Several arginines crowd this site, interspersed with acidic groups and exposed aromatic and methionine side chains, so a binder has to accommodate charge and hydrophobic surface within a small area. The target was an AlpA family phage regulatory protein from Phyllobacteriaceae, and the binder was an antibody Fv. All structures here were computed, and every effect on binding is a prediction rather than a measurement.

Target sequence: MQLKHNPPAAGNSNLAAPQSQSTTFLQARQVRDRYNVSDMTIWRWLREQDFPQPVYIGRLRFWRLSDIEEWEARQASKGAA

Starting heavy and light chains: VH: QVQLQESGPGLVKPSETLSLTCTVSGFSLYNSMIHWVRQAPGKGLEWLGVINLEEDTTYNTPFTSRLTISVDTSKNQFSLKLSSVTAADTAVYYCARNSLKEDIHWGQGTLVTVSS VL: EIVLTQSPDFQSVTPKEKVTITCRASQSVGKYLHWYQQKPDQSPKLLIKHASTLVSGIPSRFSGSGSGTDFTLTINSLEAEDAATYYCQQTGSDVPTFGQGTKLEIK

Computed backbone of the complex, before any changes:
């Protein structure tokens, strides 16, 4: 009776919580550093390059990393002319 | 209704700090960029800098050592400080705002004269 | 720094004529070139954005063209209220700059 409920063995689960990337956010500074660009450039991308819209928490902007990666994939496709 | 109104002292002595405020209303500060532009009497337009809600700033190169732009969201105010002024800093000073969805709106401008 | 050079500096024109003002950038700004009108004692007013897009509420006699380094503002059939100074502005770099201005007077 005492042994009926062992924790799952390590490595038996692809059931880790949805990867933290779905909850991973980048702040504006991290986004600027990722591309080595100014906020003026991020602003232009928001207007004209379909850059992902941020979520505001207080006065700070945050982006989901997955949205950033999806946008990057679209940009790589444009470059393949 | 988008409104921007610059205010300041009008007269500043040489070597002192020029301080201006831009009081804003009628728009969300989110996704807003607030620009400062000046125009010396009879001269063209000179872009000074820009700030967003997060206080990310970009300054025009000649002003990087003298210019500070800031925001007080509780008062809907943006501020400009320009240190060590000379007669060459005499100008009409404008604030202006644009957003992702809205084209730029300008304040009416305020004249600052640098004179003894 | 991207320098914008306008031509002419000054032009006196007869009403109903066509006016052309040029702006040349010292390096490419793509389509990130805008045109402003400024009347005495007034704030600048945006006319054309992104080289050729007419701003809402601006009369259709105003148009813009160009890309890269060479840009043109055209006023078809000039009206008396068009007497003003016109500026081009680039936002293709982190530091926007303005042209020196073109003053337009009515004969």
């Amino acid at each position: 009776m005492q042994l009926k409920h062992n924790p799952p063995a390590a490595g038996n689960s692809n059931l880790a919580a949805p990867q933290s990337q779905s909850t991973t956010f980048l702040q504006a500074r991290q986004v600027r550093d990722r591309y080595n660009v100014s906020d003026m450039t991020i602003w232009r991308w928001l207007r004209e390059q379909d850059f992902p819209q941020p979520v505001y928490i207080g006065r700070l902007r945050f982006w989901r990393l997955s949205d950033i990666e999806e946008w990057e994939a679209r940009q790589a496709s444009k470059g393949a002319a | 209704q988008v409104q921007l109104q610059e205010s300041g002292p009008g007269l500043v002595k040489p070597s002192e700090t020029l301080s201006l405020t831009c009081t804003v209303s009628g728009f969300s500060l989110y996704n807003s960029m607030i620009h400062w532009v000046r125009q010396a009497p009879g001269k063209g337009l000179e872009w000074l800098g820009v700030i967003n809600l997060e206080e990310d700033t970009t300054y025009n190169t000649p002003f990087t050592s003298r210019l500070t732009i800031s925001v007080d969201t509780s008062k809907n105010q943006f501020s400009l400080k320009l240190s060590s002024v000379t007669a060459a800093d005499t100008a009409v000073y404008y604030c202006a705002r644009n957003s992702l969805k809205e084209d730029i709106h300008w304040g009416q401008g305020t004249l600052v004269t640098v004179s003894s | 720094e991207i320098v914008l050079t306008q031509s002419p500096d000054f032009q006196s024109v007869t009403p109903k004529e066509k006016v052309t003002i040029t702006c040349r950038a010292s390096q490419s700004v793509g389509k990130y070139l805008h045109w402003y009108q400024q009347k005495p004692d007034q704030s600048p007013k945006l006319l054309i954005k992104h080289a050729s897009t007419l701003v809402s509420g601006i009369p259709s006699r105003f148009s813009g063209s160009g890309s890269g380094t060479d840009f043109t503002l055209t006023i078809n059939s000039l009206e008396a209220e068009d007497a003003a100074t016109y500026y081009c502005q680039q936002t293709g770099s982190d530091v926007p700059t303005f042209g020196q201005g073109t003053k337009l007077e009515i004969k």

Numbering runs sequentially along each chain, without an antibody scheme. Each round was compared with the parent sequence, meaning the best design up to that point.

## Round 1: heavy 98

Heavy p.Asn98Glu replaced a CDR-H3 asparagine that only grazed target Arg47. The variant came out far ahead in the prediction and became the parent sequence. The glutamate formed a salt bridge with target Arg47, and it both packed against and hydrogen-bonded to target Trp43. Greater reach and a negative charge probably let it engage both helix residues, outweighing a lost hydrogen bond from heavy Tyr30 to the target Gly58 backbone.

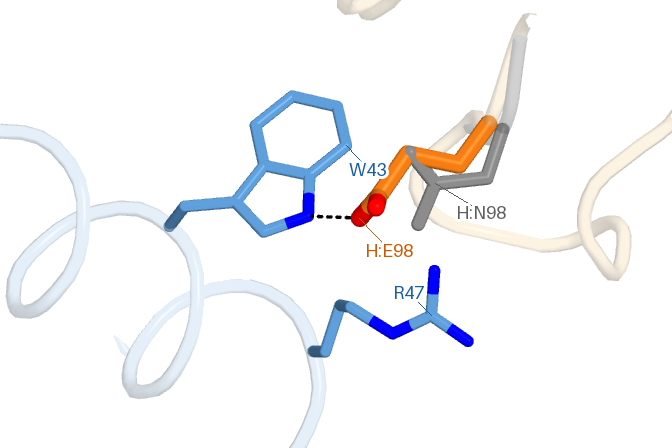
Heavy p.Asn98Glu beside target Trp43 and Arg47, with the old side chain gray, the new one orange and target residues blue. In every panel, a dashed line is a polar contact in that particular model; only those that persist from model to model count as bonds in the text.

## Round 2: heavy 98

Heavy p.Glu98Leu exchanged that glutamate, with its links to target Trp43 and Arg47, for a hydrocarbon side chain. This was expected to reduce affinity, so glutamate stayed. Leucine merely brushed target Trp43, and heavy Asn31 lost its hydrogen bonds to target Tyr56. New hydrogen bonds from heavy Tyr30 apparently did not cover the losses in this background.

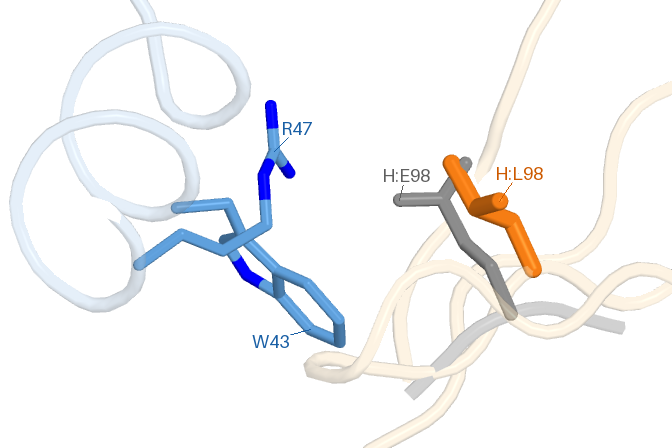
Heavy p.Glu98Leu with target Trp43 and Arg47.

## Round 3: heavy 30

In CDR-H1, heavy p.Tyr30Thr removed a ring that rested against target Tyr56. The variant came out behind in the prediction and was dropped. Threonine still touched that tyrosine and added a backbone hydrogen bond, but heavy Asn31 lost its own backbone bond there and heavy Leu53 its packing. A short, branched side chain may have seated the neighboring residues less well.

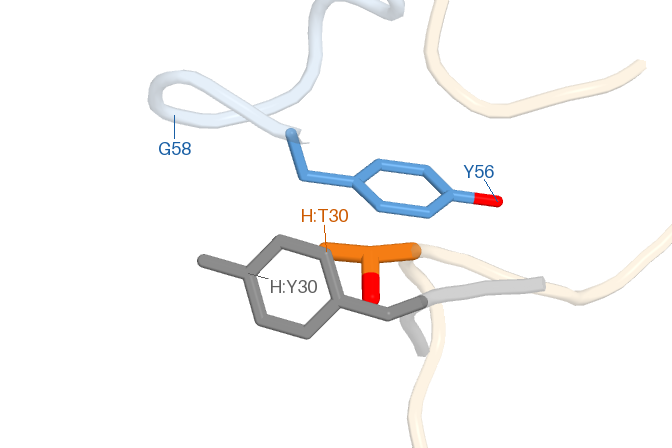
Heavy p.Tyr30Thr near target Tyr56 and Gly58.

## Round 4: heavy 31

Heavy p.Asn31Phe altered a CDR-H1 residue that hydrogen-bonded to target Tyr56 through both backbone and side chain. Predicted affinity was about the same, and the parent sequence stood. Phenylalanine kept the backbone bond and lay against target Pro54 and Tyr56, suggesting an even trade of polar contact for packing.

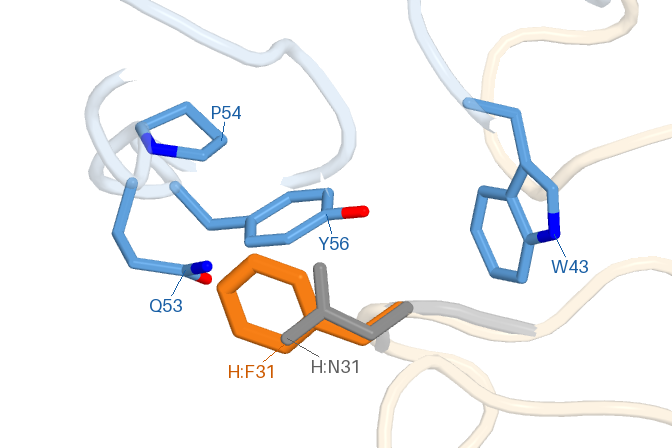
Heavy p.Asn31Phe with target Trp43, Gln53, Pro54 and Tyr56.

## Round 5: heavy 33 and light 32

Heavy p.Met33Gln/light p.Tyr32Leu changed CDR-H1 and CDR-L1 together. The methionine had contacted target Met40 and Trp43, while the tyrosine had lain against target Arg44 and Glu48, hydrogen-bonding to the latter. The pair was expected to enhance affinity, and both substitutions were carried forward.

Glutamine kept the packing against target Trp43 and added a hydrogen bond to it, while leucine retained only packing against target Glu48. Heavy Val50 and Thr58 also gained contact with target Met40. An amide plausibly suited the partly polar surroundings of the tryptophan, but neither substitution was tested alone, so the credit cannot be divided.

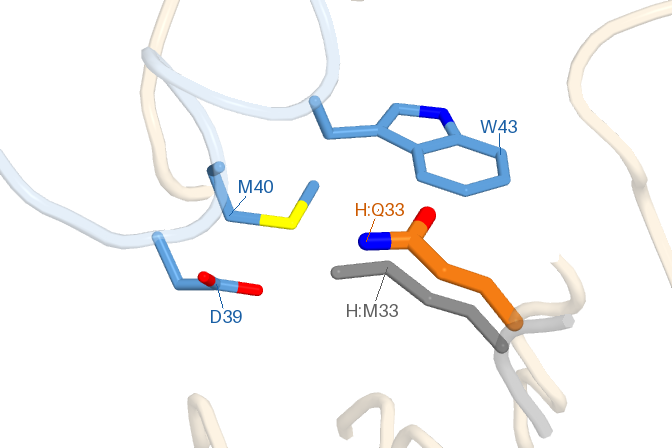
Heavy p.Met33Gln beside target Asp39, Met40 and Trp43.

## Round 6: heavy 31

Heavy p.Asn31Phe recurred in the new parent sequence, where asparagine both packed against and hydrogen-bonded to target Tyr56. It came out level in the prediction and was not kept. The ring again met target Pro54 and Tyr56, and the backbone bond survived, so the same trade seemed to apply.

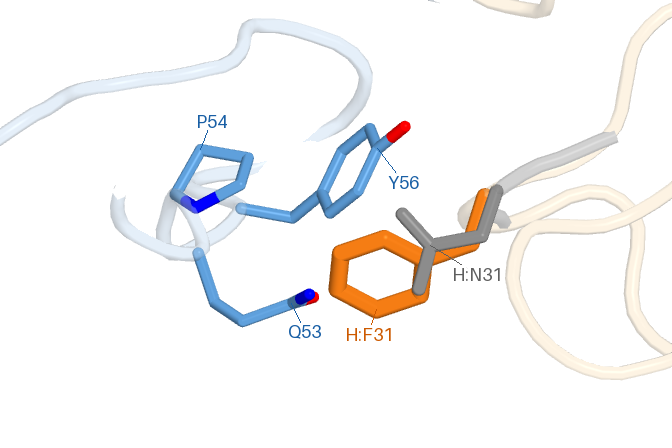
Heavy p.Asn31Phe near target Gln53, Pro54 and Tyr56.

## Round 7: heavy 32 and light 32

Heavy p.Ser32Gln/light p.Leu32His replaced a CDR-H1 serine at the fringe of target Trp43 and the leucine against target Glu48. The combination was expected to hurt and was set aside. Both new side chains made only glancing contact with those partners, and heavy Glu55 lost its salt bridge to target Arg59. That loss or the looser light-chain packing could have contributed, though neither substitution can be singled out.

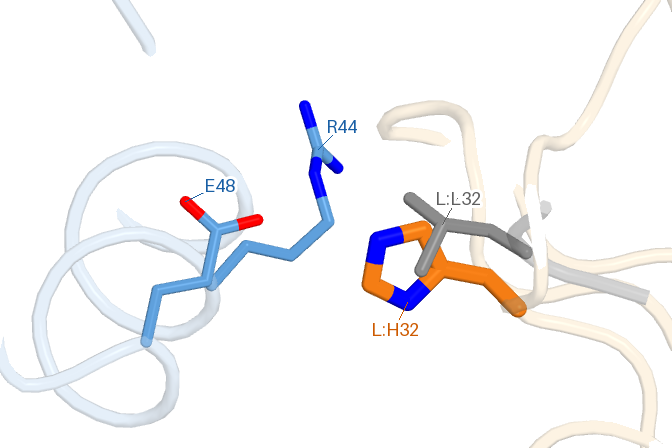
Light p.Leu32His with target Arg44 and Glu48.

## Round 8: heavy 54

Heavy p.Glu54Trp changed a CDR-H2 glutamate that packed against target Leu60 and Arg61, holding the arginine by a salt bridge and a hydrogen bond to its backbone. The variant fell far behind in the prediction, and glutamate remained. Tryptophan leaned on target Tyr56 and Arg61 and bonded to the target Arg59 backbone. Its bulk probably could not replace a charge pair on this basic strand.

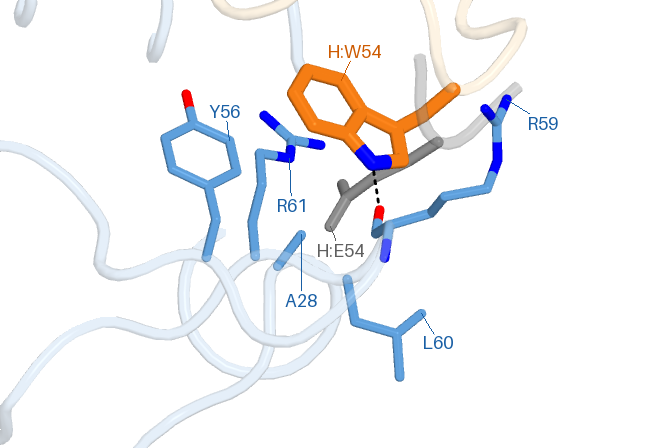
Heavy p.Glu54Trp among target Tyr56, Arg59, Leu60 and Arg61.

## Round 9: heavy 33 and 100

Heavy p.Gln33Glu/p.Leu100Ala altered the glutamine bonded to target Trp43 and a CDR-H3 leucine covering target Trp43 and Leu46. Together they were expected to reduce affinity greatly, and neither was kept. The complex could not be modelled with confidence, leaving no contacts to explain the result. Lost hydrophobic cover and a new negative charge near target Asp39 were both possible causes.

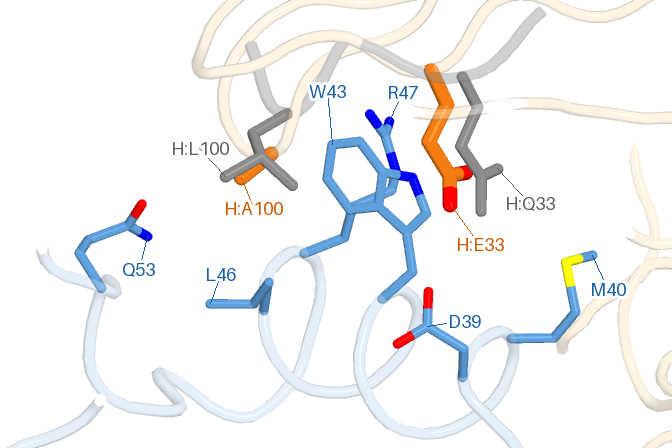
Heavy p.Gln33Glu/p.Leu100Ala with target Asp39, Met40, Trp43, Leu46 and Arg47.

## Round 10: heavy 30 and light 96

Heavy p.Tyr30Ile/light p.Pro96Trp replaced the tyrosine on target Tyr56 and a CDR-L3 proline on target Met40. The pair came out far behind in the prediction and was discarded. Isoleucine still reached target Tyr56, but tryptophan scarcely met target Met40. Heavy Asn31 also loosened its hold on target Tyr56, and heavy Gln33 bonded to target Asp39 instead of Trp43. Either the branched residue or the large ring may have shifted the fit.

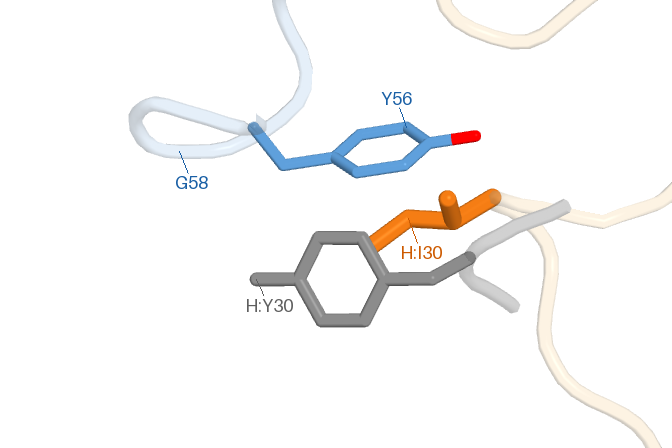
Heavy p.Tyr30Ile beside target Tyr56 and Gly58.

## Round 11: heavy 98

Heavy p.Glu98Leu was repeated, now alongside the round 5 substitutions, removing the hydrogen bond to target Trp43 and the salt bridge to target Arg47. Little change in affinity was expected, and the parent sequence kept glutamate. Leucine and heavy Glu102 packed against target Arg47, and heavy Gln33 moved its hydrogen bond to that arginine. Methionine offered no comparable bond in round 2, which may explain why the same substitution fared differently.

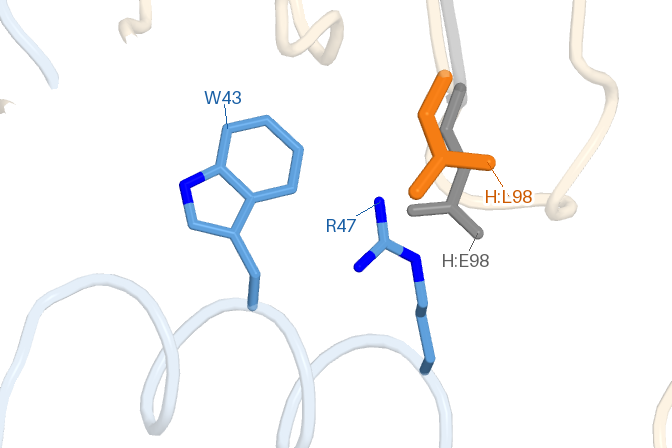
Heavy p.Glu98Leu next to target Trp43 and Arg47.

## Round 12: heavy 53

Heavy p.Leu53Ile moved the branch point of a CDR-H2 residue that met target Arg59 through packing and a backbone hydrogen bond. It was expected neither to help nor to hurt, so leucine stayed. Isoleucine kept only the packing, and heavy Glu55 lost its salt bridge to the same arginine. The contacts did not readily explain why these losses were tolerated.

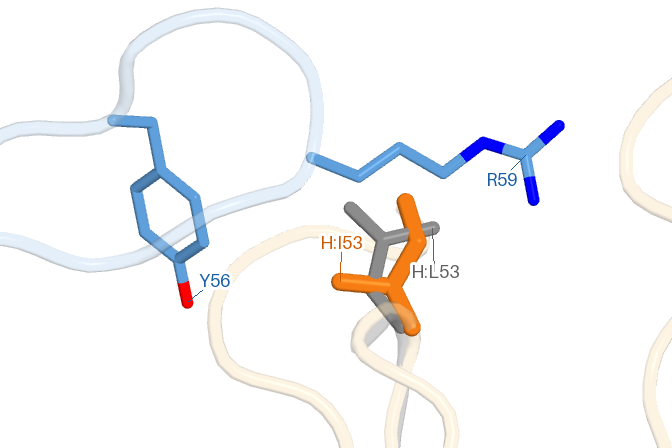
Heavy p.Leu53Ile with target Tyr56 and Arg59.

## Round 13: heavy 54

Heavy p.Glu54Asp shortened the acid lying against target Leu60 and Arg61. This was expected to hurt and was not adopted. Aspartate preserved the salt bridge and the contact with target Leu60, but neither packed against target Arg61 nor bonded to its backbone. Heavy Gln33 and Glu98 also lost their hydrogen bonds to target Trp43. Taken with round 8, this suggested that length mattered as well as charge.

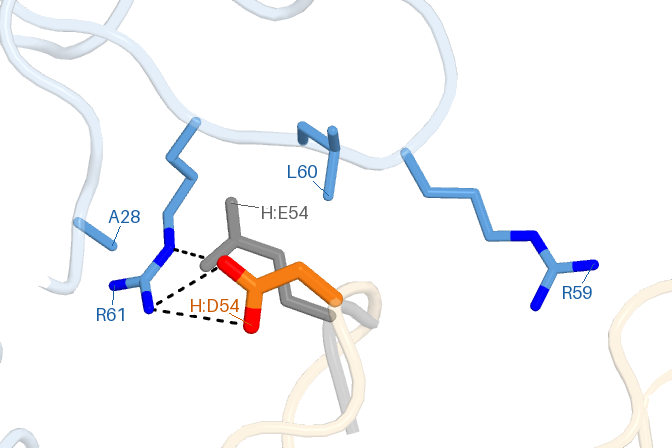
Heavy p.Glu54Asp near target Ala28, Arg59, Leu60 and Arg61.

## Round 14: heavy 55 and light 94

Heavy p.Glu55Tyr/light p.Asp94Leu exchanged acids in CDR-H2 and CDR-L3. The glutamate had paired with target Arg59, while the aspartate had paired with target Arg44, hydrogen-bonded to target Ser38 and touched target Met40. The change was expected to reduce affinity sharply, and both acids stayed.

Tyrosine still lay against target Arg59, leucine hardly reached target Ser38 and Met40, and both salt bridges vanished. Heavy Asn31 also let go of target Tyr56. Lost charge pairing was a likely cause, although each substitution's share remained unknown.

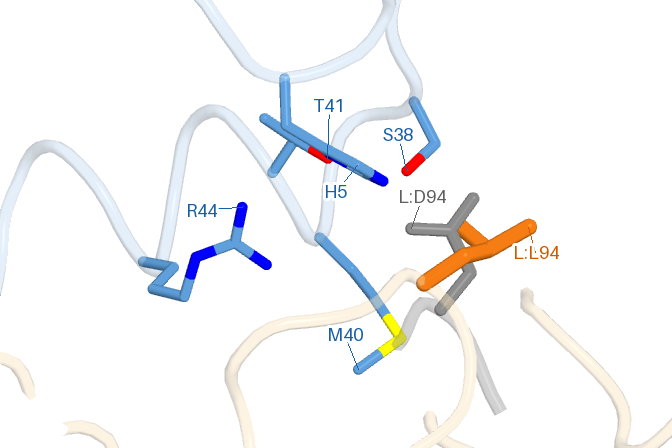
Light p.Asp94Leu among target Ser38, Met40, Thr41 and Arg44.

## Round 15: light 96

Light p.Pro96Tyr put an aromatic side chain in place of the proline touching target Met40. It came out ahead in the prediction and entered the parent sequence. Tyrosine packed against the same methionine, and heavy Leu53 regained contact with target Tyr56. Aromatic faces generally suit methionine's polarizable sulfur, and this ring may have fitted where the larger tryptophan of round 10 made little contact.

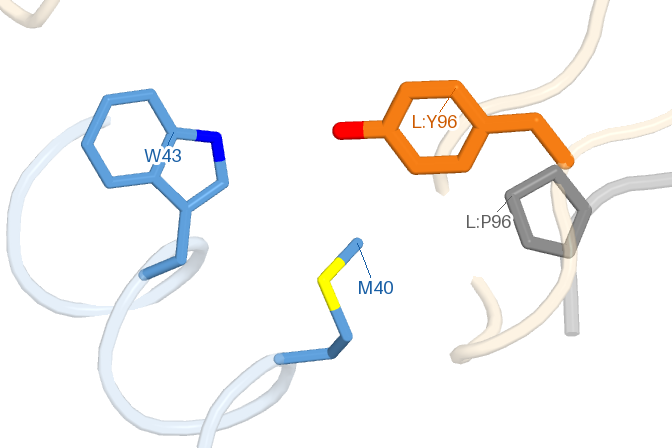
Light p.Pro96Tyr beside target Met40 and Trp43.

## Round 16: heavy 30

Heavy p.Tyr30Met swapped the ring on target Tyr56 for a flexible chain. The prediction was essentially unchanged, and tyrosine was retained. Methionine made the same contact, with nothing altered elsewhere. Set against threonine, this suggested that a longer side chain without branching near the backbone sufficed, aromatic or not.

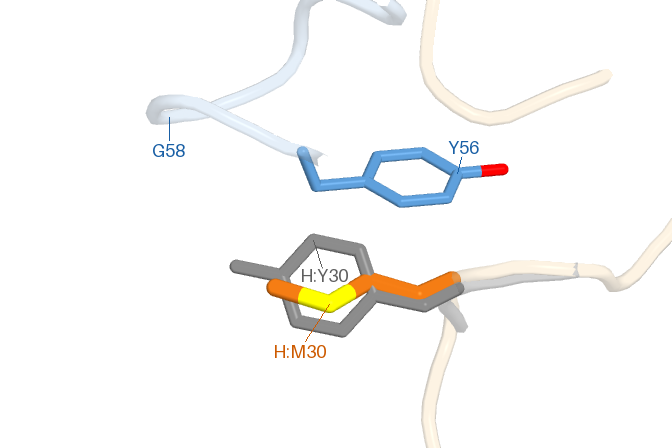
Heavy p.Tyr30Met with target Tyr56 and Gly58.

## Round 17: light 32 and 96

Light p.Leu32Phe/p.Tyr96Ser changed the residues resting on target Glu48 and Met40, respectively. The pair was expected to hurt badly and was not carried forward. Phenylalanine reached target Arg44 and Glu48, but serine found no stable partner, and heavy Thr58 also left target Met40. Uncovering that methionine was a plausible cause, though a cost from phenylalanine could not be excluded.

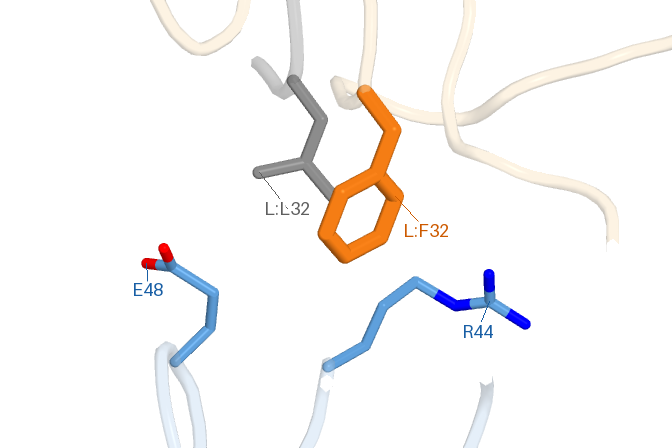
Light p.Leu32Phe near target Arg44 and Glu48.

## What the predictions favored

The best design combined heavy p.Met33Gln/p.Asn98Glu with light p.Tyr32Leu/p.Pro96Tyr. It came out far ahead of the start in the prediction, with a confidently modelled interface.

Its sequence: VH: QVQLQESGPGLVKPSETLSLTCTVSGFSLYNSQIHWVRQAPGKGLEWLGVINLEEDTTYNTPFTSRLTISVDTSKNQFSLKLSSVTAADTAVYYCARESLKEDIHWGQGTLVTVSS VL: EIVLTQSPDFQSVTPKEKVTITCRASQSVGKLLHWYQQKPDQSPKLLIKHASTLVSGIPSRFSGSGSGTDFTLTINSLEAEDAATYYCQQTGSDVYTFGQGTKLEIK

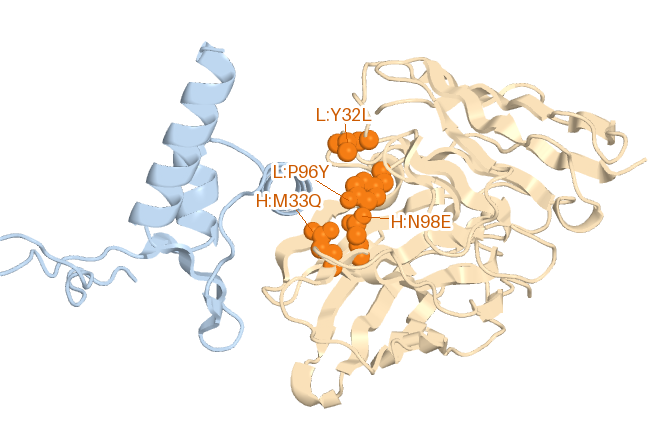
The whole final complex, with the target pale blue, the binder pale orange and side chains that differ from the start as orange spheres.

The predictions favored acids placed within reach of the target's arginines. Heavy 54 did best with glutamate, which engaged both the charge and the backbone of target Arg61. Glutamate at heavy 98 linked target Arg47 and Trp43, although leucine matched it once heavy Gln33 and light Leu32 were present. Heavy Glu55 and light Asp94 paired with target Arg59 and Arg44 but were tested only together, and heavy Asp56, bridging target Arg32 and Arg61, was never varied.

Between these charges, the predictions favored close cover of the hydrophobic side chains: tyrosine at light 96 on target Met40, and heavy Gln33 and Leu100 around target Trp43. Support for those two heavy residues, and for light Leu32 against target Glu48, came only from paired substitutions. The edge near target Tyr56 was more permissive, accepting tyrosine or methionine at heavy 30, asparagine or phenylalanine at heavy 31, and leucine or isoleucine at heavy 53.

The single changes to avoid, on these predictions, were threonine at heavy 30 and a shorter acid or bulky aromatic at heavy 54. Glutamine at heavy 32 with histidine at light 32 was also disfavored. The costliest pairs removed the acids at heavy 55 and light 94 together, combined an acid at heavy 33 with alanine at heavy 100, or included tryptophan or serine at light 96.